Shaping a minibinder for a PKD domain-containing protein

The surface in question belongs to a PKD domain-containing protein from Chitinophagaceae, whose sequence here may be a single domain. It spans greasy helical segments, neighbouring strands with a lysine at their edge, and a loop bearing a leucine. A helical minibinder of 69 residues lies across it.

Target: MLAAIATISSCSKAIDCVLEGATTSISATKDASNVKQYTFKPGYLGSHSVSTVDWDFGDGQKTTTTGVASVVHTYATAGTKQVKATIKIKNKNKTCSAMPQKAVEVQ

Starting binder: SPEMERMSGENLQDIVANLLELFKQNRGDPSVRRRIIRRIMKIVRVLERKLSPEELARLRRKIFLVVNA

In silico complex, binder last:
């Protein structure tokens, strides 16, 4: 009995979500008047839509936003904060997830 | 793309970095690698209008090194 090698690896379907995720970023803008206050916004260059974003500001504080909405966060202390955004992307009948990160040097 | 034109040079460079990491991870798939390169080159055309000549040269060198590694 010979088992045919029938398994075909297809990276195209998995790569679509990975490529979508690679087009994400975090925009971080320091407030002109308060050096500890930042406005964060998700970046996305794909062809679908962002559904939700779970923010981890790197100081123990977290929040969830909808779509590409900005969020304002004020840090209590100076230092390096590792900001993470878990971005859910709606792709027709599928959901893709990406987690861009950004180090923010708070004064 | 109008969205690309609105994004900062910093944000666009972050996306190029993500795409370069994905390129490194897909050594065995030339079709995927070509798709990644096409996306990078579209972003670089926008960055030509946003970056200084020095910044652009550094970015092109980084892309060249990863692509030809």
């Amino acid at each position: 009995m010979l088992a045919a090698i029938a398994t075909i690896s297809s990276c195209s379907k998995a790569i679509d979500c990975v490529l979508e995720g690679a087009t994400t970023s975090i925009s971080a803008t320091k407030d002109a008047s308060n050096v500890k206050q930042y406005t964060f916004k998700p970046g996305y260059l794909g062809s679908h839509s962002v559904s939700t974003v779970d923010w981890d500001f790197g100081d123990g504080q977290k929040t969830t936003t909808t779509g590409v909405a900005s969020v304002v966060h004020t840090y209590a202390t100076a230092g390096t904060k590792q900001v993470k955004a878990t971005i859910k992307i709606k792709n027709k009948n599928k959901t893709c997830s990406a987690m861009p990160q950004k180090a923010v040097e708070v004064q | 793309s109008p969205e690309m034109e609105r994004m900062s040079g910093e944000n666009l460079q972050d996306i190029v970095a993500n795409l370069l990491e994905l390129f490194k991870q897909n050594r065995g798939d030339p079709s995927v690698r070509r798709r990644i390169i096409r996306r990078i080159m579209k972003i670089v055309r926008v960055l030509e209008r946003k970056l200084s000549p020095e910044e652009l040269a550094r970015l092109r060198r980084k892309i060249f090194l990863v692509v030809n590694a």

Every structure and every effect on binding here is computed, not measured. Each candidate is built from the best design so far, the current lead, and compared with it.

1. Does E10K/I15T/L19F improve binding? No, a large regression is predicted, with no reliable placement on the target. In the lead, Glu10 pairs with target Lys102, Ile15 rests on target Thr23, Ser25 and Leu45, and Leu19 meets target Ala22. Charge reversal, added polarity and extra bulk could each be responsible.

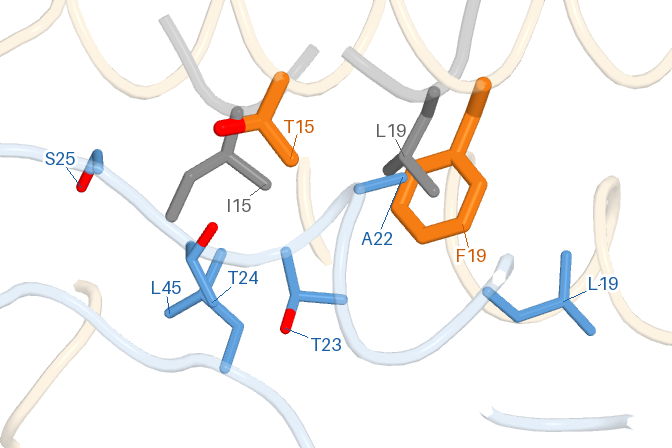
I15T and L19F near target Ala22, Thr23 and Leu45, with old side chains gray, new ones orange and target residues blue. Throughout, dashed lines are the polar contacts of just the one model drawn; the text goes by what most predictions agree on, which may be fewer bonds.

2. Which way does E3K/L19G/N26D shift affinity? Downward, and steeply, in the prediction. Binder Lys3 gains hydrogen bonds to the backbone of target Tyr44 and Gly46, but Asp26 has no steady partner, Gly19 hardly reaches target Ala22, and binder Asn18 lets go of that alanine. The new bonds apparently cannot offset a loosened centre.

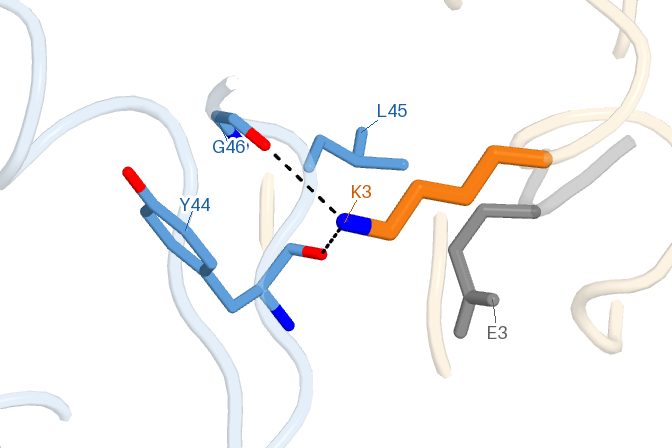
E3K beside target Tyr44, Leu45 and Gly46.

3. Does M4A push affinity up or down? Up, by the computation, and this becomes the current lead. In the binder's first helix, alanine leans on target Leu45 as methionine did. The contacts leave the gain unexplained, though a small side chain may fit more easily.

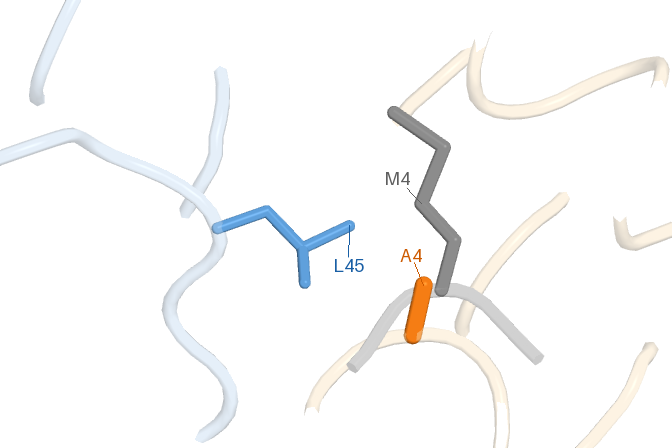
M4A beside target Leu45.

4. Would S1V/A4Q/L19W loosen the binder's grip? Yes, the predicted grip loosens greatly, and no dependable complex emerges. The lead's Ser1 and Ala4 lie by target Leu45, and its Leu19 against target Ala22. Tryptophan may be too bulky there, but the accompanying swaps could also contribute.

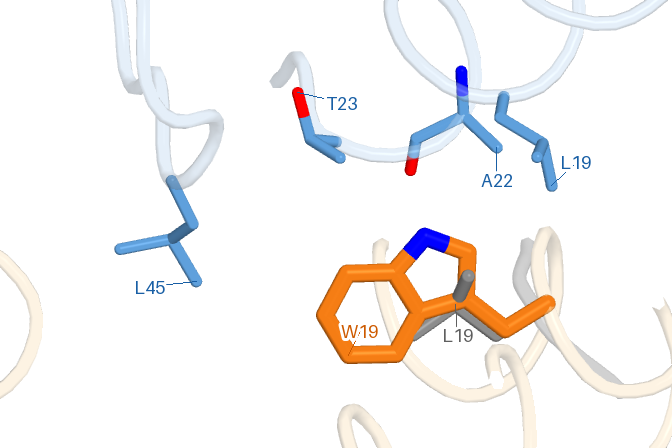
L19W among target Leu19, Ala22, Thr23 and Leu45.

5. Does N11P/D29N/R35N make a weaker binder? Not weaker but stronger, as modelled, and all three swaps carry forward. Binder Pro11 still touches target Ser27, without asparagine's hydrogen bond. Asn35 gives up a salt bridge to target Asp16, and position 29 remains without a partner. Lost contacts cannot explain a gain; proline might favor the start of the second helix.

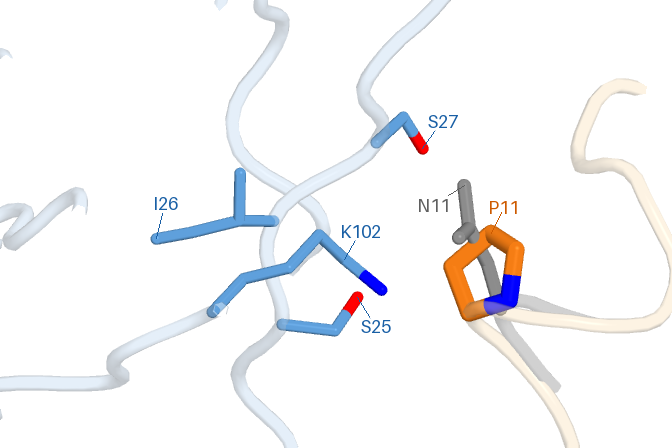
N11P near target Ser25, Ile26, Ser27 and Lys102.

6. How does L12I/D14W/N18F look for binding? Very poor in the prediction, which finds no trustworthy arrangement. Binder Leu12 only grazes target Leu45, but Asp14 pairs with target Lys102, and Asn18 hydrogen-bonds to the backbone of target Ala22 and Thr24. Aromatic rings are unlikely to replace those polar links.

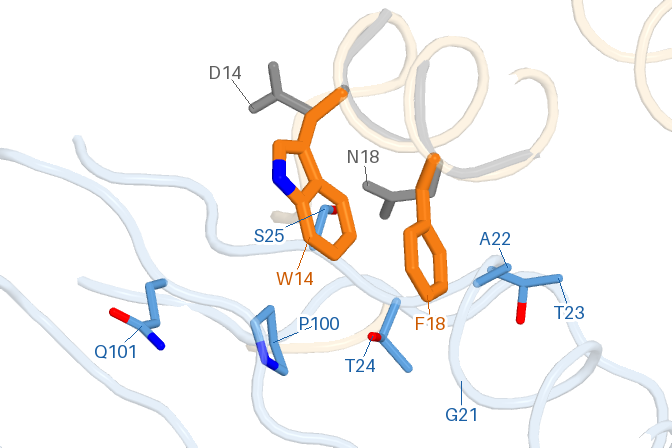
N18F and D14W, laid onto the earlier design's pose, near target Ala22, Thr24 and Gln101.

7. Is A4M/P11D/D14E an improvement? No, a large regression is expected. Binder Met4 still touches target Leu45, Asp11 bonds to target Ser27 and Lys102, and Glu14 keeps its salt bridge. Yet binder Glu10 loses Lys102, Asn18 loses target Thr24, and Leu19 loses target Ala22. Extra acid near the lysine may merely displace an existing partner, and the helpful M4A is undone too.

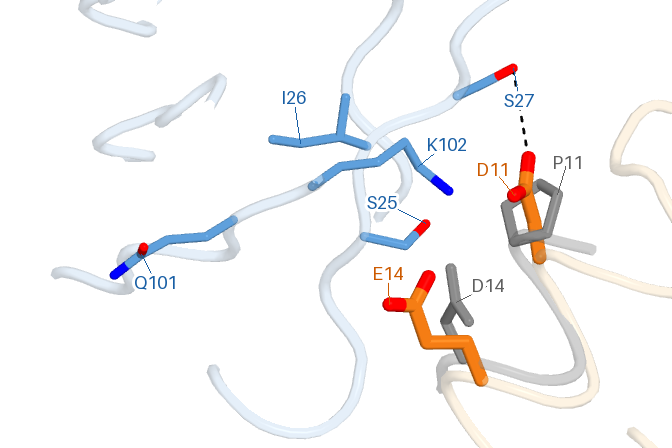
P11D and D14E near target Ser27 and Lys102.

8. In which direction does S1E/N18D/V32M move affinity? Sharply downward, the prediction says, with docking left uncertain. The lead's Ser1 skims target Leu45, and its Val32 covers target Ile15. At binder position 18, aspartate resembles asparagine in shape but cannot donate side-chain hydrogen bonds to the target backbone, a plausible though unisolated cause.

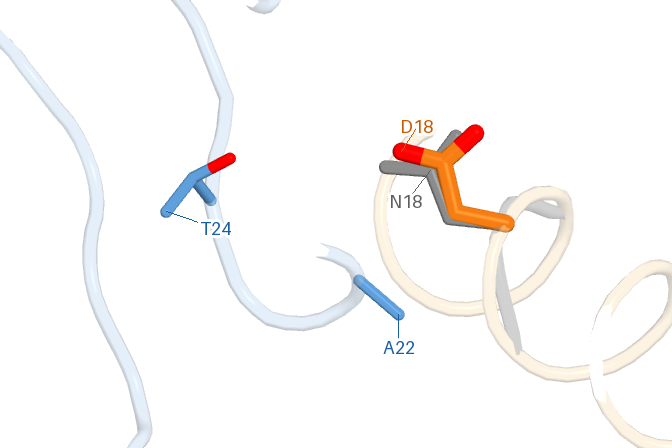
N18D, laid onto the earlier design's pose, beside target Ala22 and Thr24.

9. Would you expect P2D/G9A/N26L to raise or lower affinity? The computed affinity rises, making this the current lead. None of the new residues steadily touches the target, although binder Glu3 now settles against target Leu45. The benefit may be indirect: alanine, for instance, generally supports a helix better than glycine.

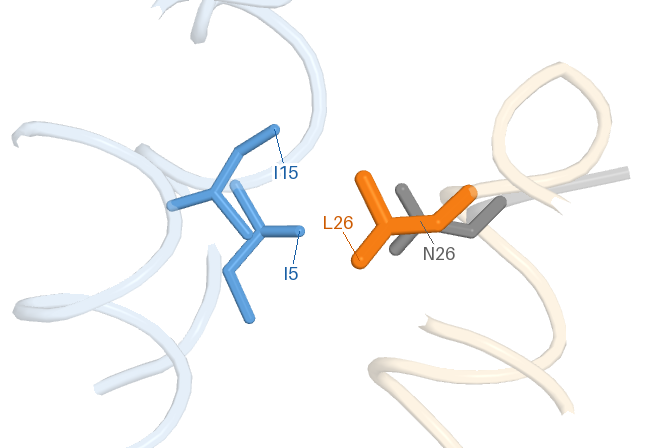
N26L near target Ile5 and Ile15.

10. Would P11I/R39F/I43P lose grip on the target? Yes, much of it, as modelled. Binder Ile11 and Pro43 still meet target Ser27 and Leu45, respectively. Phe39 touches target Leu19 and Thr23 but lacks arginine's hydrogen bond to target Ser47. Binder Glu3 slips off Leu45, and Ile15 off target Thr24. Proline within the third helix may distort it.

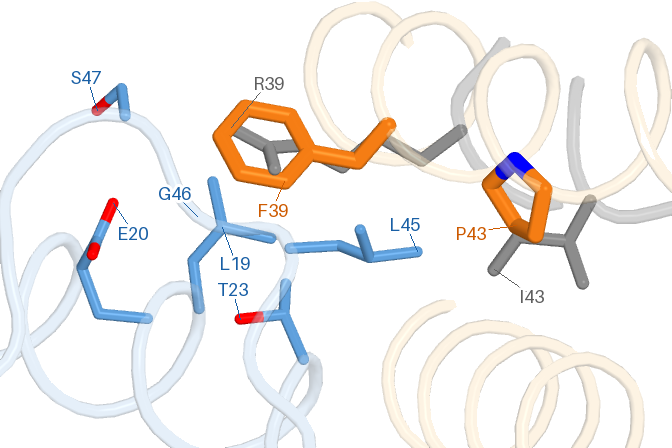
R39F and I43P near target Leu19, Thr23, Leu45 and Ser47.

11. Does Q25L weaken the binder? Not weaker, just about equivalent by prediction, so the lead stays. Binder position 25 loses contact with target Ile5, while Glu3 gains a salt bridge to target Lys41. Either these offset each other or neither matters much.

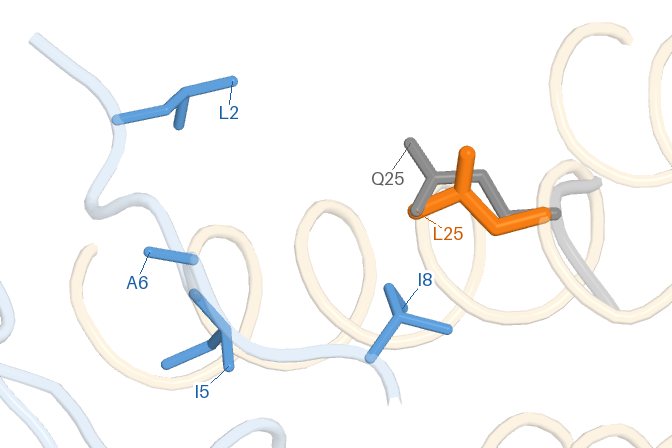
Q25L near target Leu2, Ile5 and Ala6.

12. What is the outlook for R39D? Poor; predicted binding deteriorates. From the binder's third helix, Arg39 lies along target Leu19 and hydrogen-bonds to target Ser47, whereas aspartate holds neither. This lone swap suggests the site wants a long side chain with a polar tip.

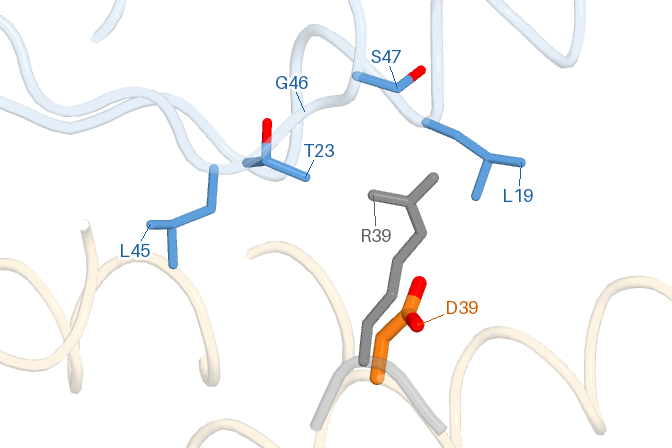
R39D near target Leu19 and Ser47.

13. Does E10D improve on the current lead? No, modelled binding is neither better nor worse, and the swap is dropped. Binder Asp10 keeps the salt bridge to target Lys102, so charge seems to matter more than length here.

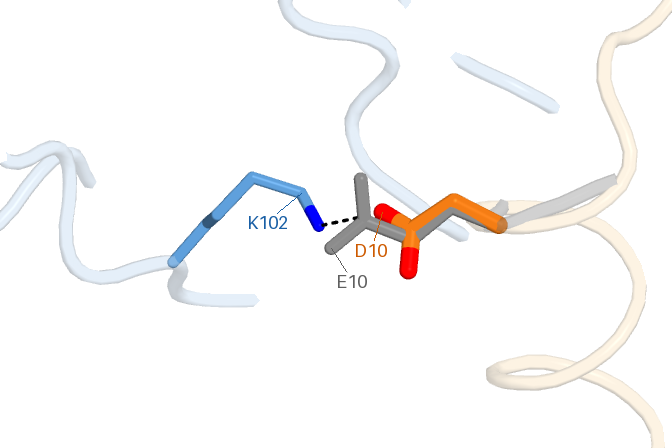
E10D beside target Lys102.

14. Where does I15V/L22R/I43L send affinity? Downward; it is predicted to drop. Binder Val15 no longer reaches target Thr24 or Ser25, Arg22 keeps target Val18 but loses target Leu19, and Leu43 only brushes target Leu45. Every swap thins the packing, so blame may be shared.

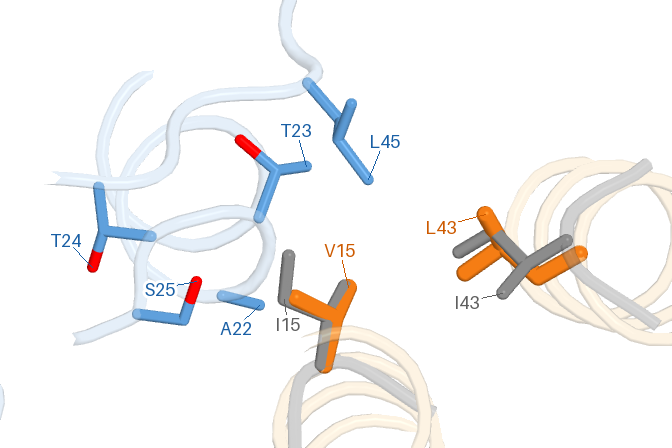
I15V and I43L near target Thr23, Thr24, Ser25 and Leu45.

15. Up or down for P11A/I15L/L19F? Down, according to the prediction. Binder Phe19 adds contact with target Thr23, but Ala11 leaves target Ser27, Leu15 leaves target Ser25, and Ile43 comes off target Leu45. Shape appears to count as well as greasiness.

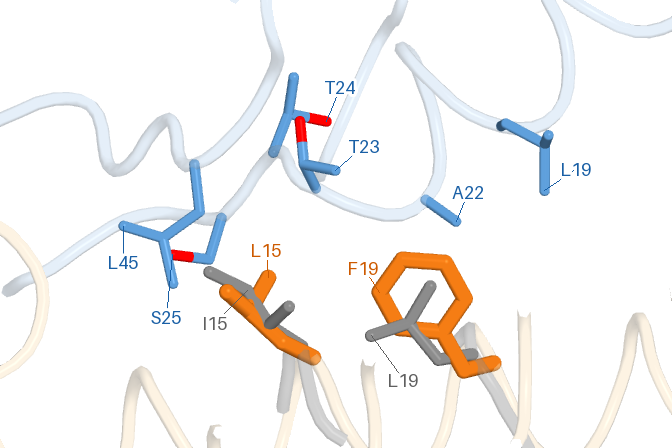
I15L and L19F near target Ala22, Thr23, Ser25 and Leu45.

16. Would E21D cost the binder any grip? No, the computed grip stays about the same, and so does the lead. Neither acid at this position in the binder's second helix steadily touches the target, which probably explains the indifference.

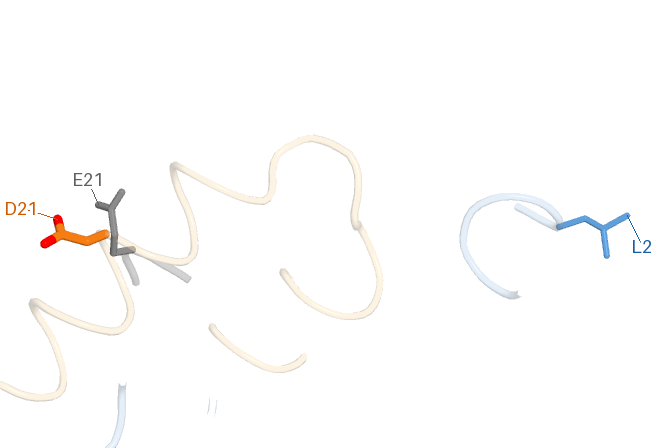
E21D near target Leu2.

17. Is N18D/L19A/N35Q a weaker binder? Yes, far weaker in the prediction, with no convincing bound position. Binder Asn35 scarcely meets target Leu19, so suspicion falls on the other swaps, which remove Asn18's hydrogen-bond donor and trim Leu19 where both face target Ala22.

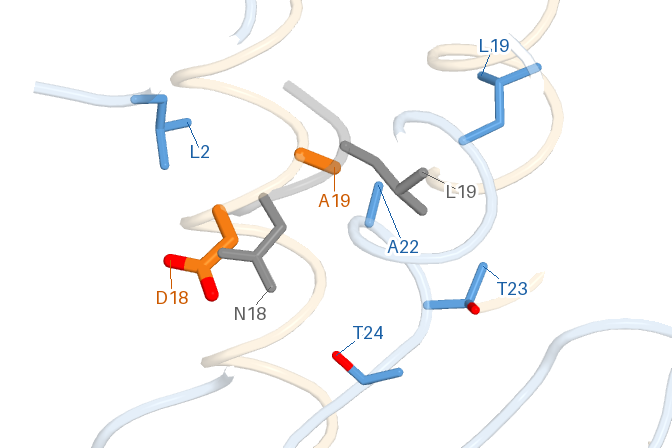
N18D and L19A near target Ala22, Thr23 and Thr24.

18. How does A4V/D14E/N18I fare? Predicted binding deteriorates severely, and the placement is unreliable. Valine adds bulk where the lead meets target Leu45, and glutamate lengthens a partner of target Lys102. Isoleucine cannot supply binder Asn18's bonds to the target backbone, again the likely loss.

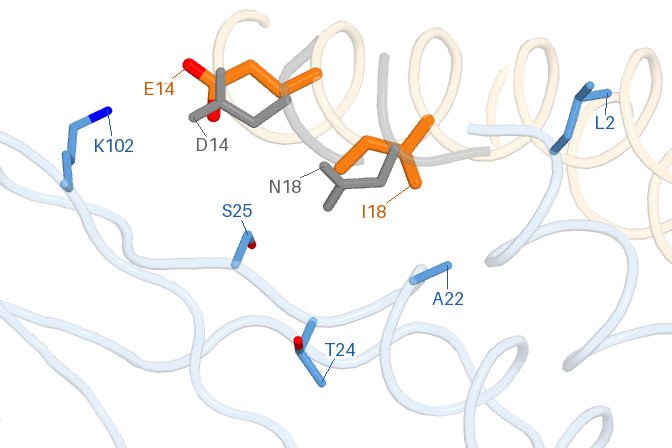
N18I and D14E near target Ala22, Thr24 and Lys102.

19. Does I15T represent an improvement? No, the prediction shows a regression. Binder Ile15 spans target Thr23, Thr24, Ser25 and Leu45, while threonine keeps only Thr23. Binder Asn18 also loses its bond to Thr24, and Leu19 its contact with target Ala22. Isoleucine thus seems to seat its neighbours as well as itself.

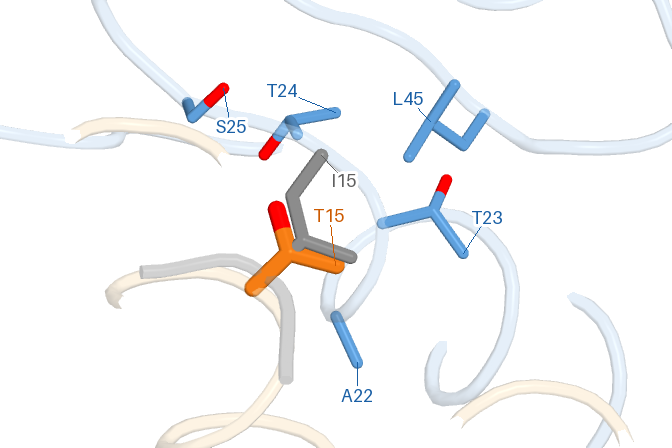
I15T among target Ala22, Thr23, Thr24, Ser25 and Leu45.

The best design overall is candidate 9, carrying P2D/M4A/G9A/N11P/N26L/D29N/R35N. It is predicted to bind far better than the starting design, with a confidently modelled interface.

Final binder: SDEAERMSAEPLQDIVANLLELFKQLRGNPSVRRNIIRRIMKIVRVLERKLSPEELARLRRKIFLVVNA

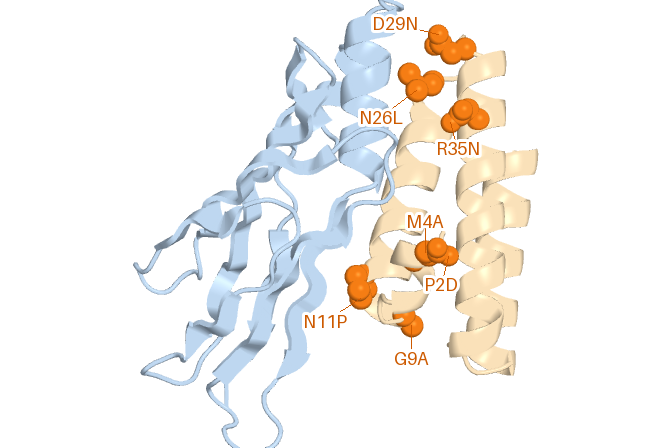
The final complex, with the target pale blue, the binder pale orange and side chains that differ from the start as orange spheres.

What, then, does this target want? The predictions favor a second helix with Ile15 spanning target Thr23 to Ser25 and Leu45, Asn18 bonding to the backbone of target Ala22 and Thr24, and Leu19 against that alanine. Around this centre they favor acids at binder positions 10 and 14 for target Lys102, little Ala4 and nonpolar Ile43 at target Leu45, and Pro11 by target Ser27. Binder Leu22 and Val32 cover the greasy target helix, while long Arg39 reaches target Leu19 and Ser47.

They disfavor threonine at binder position 15 and aspartate at 39, each tested alone. Every candidate replacing binder Asn18 or Leu19 also fares worse, though always alongside other swaps, and the same caution applies to proline in the third helix. Above all, the predictions discourage gaining peripheral polar bonds at the expense of the central fit.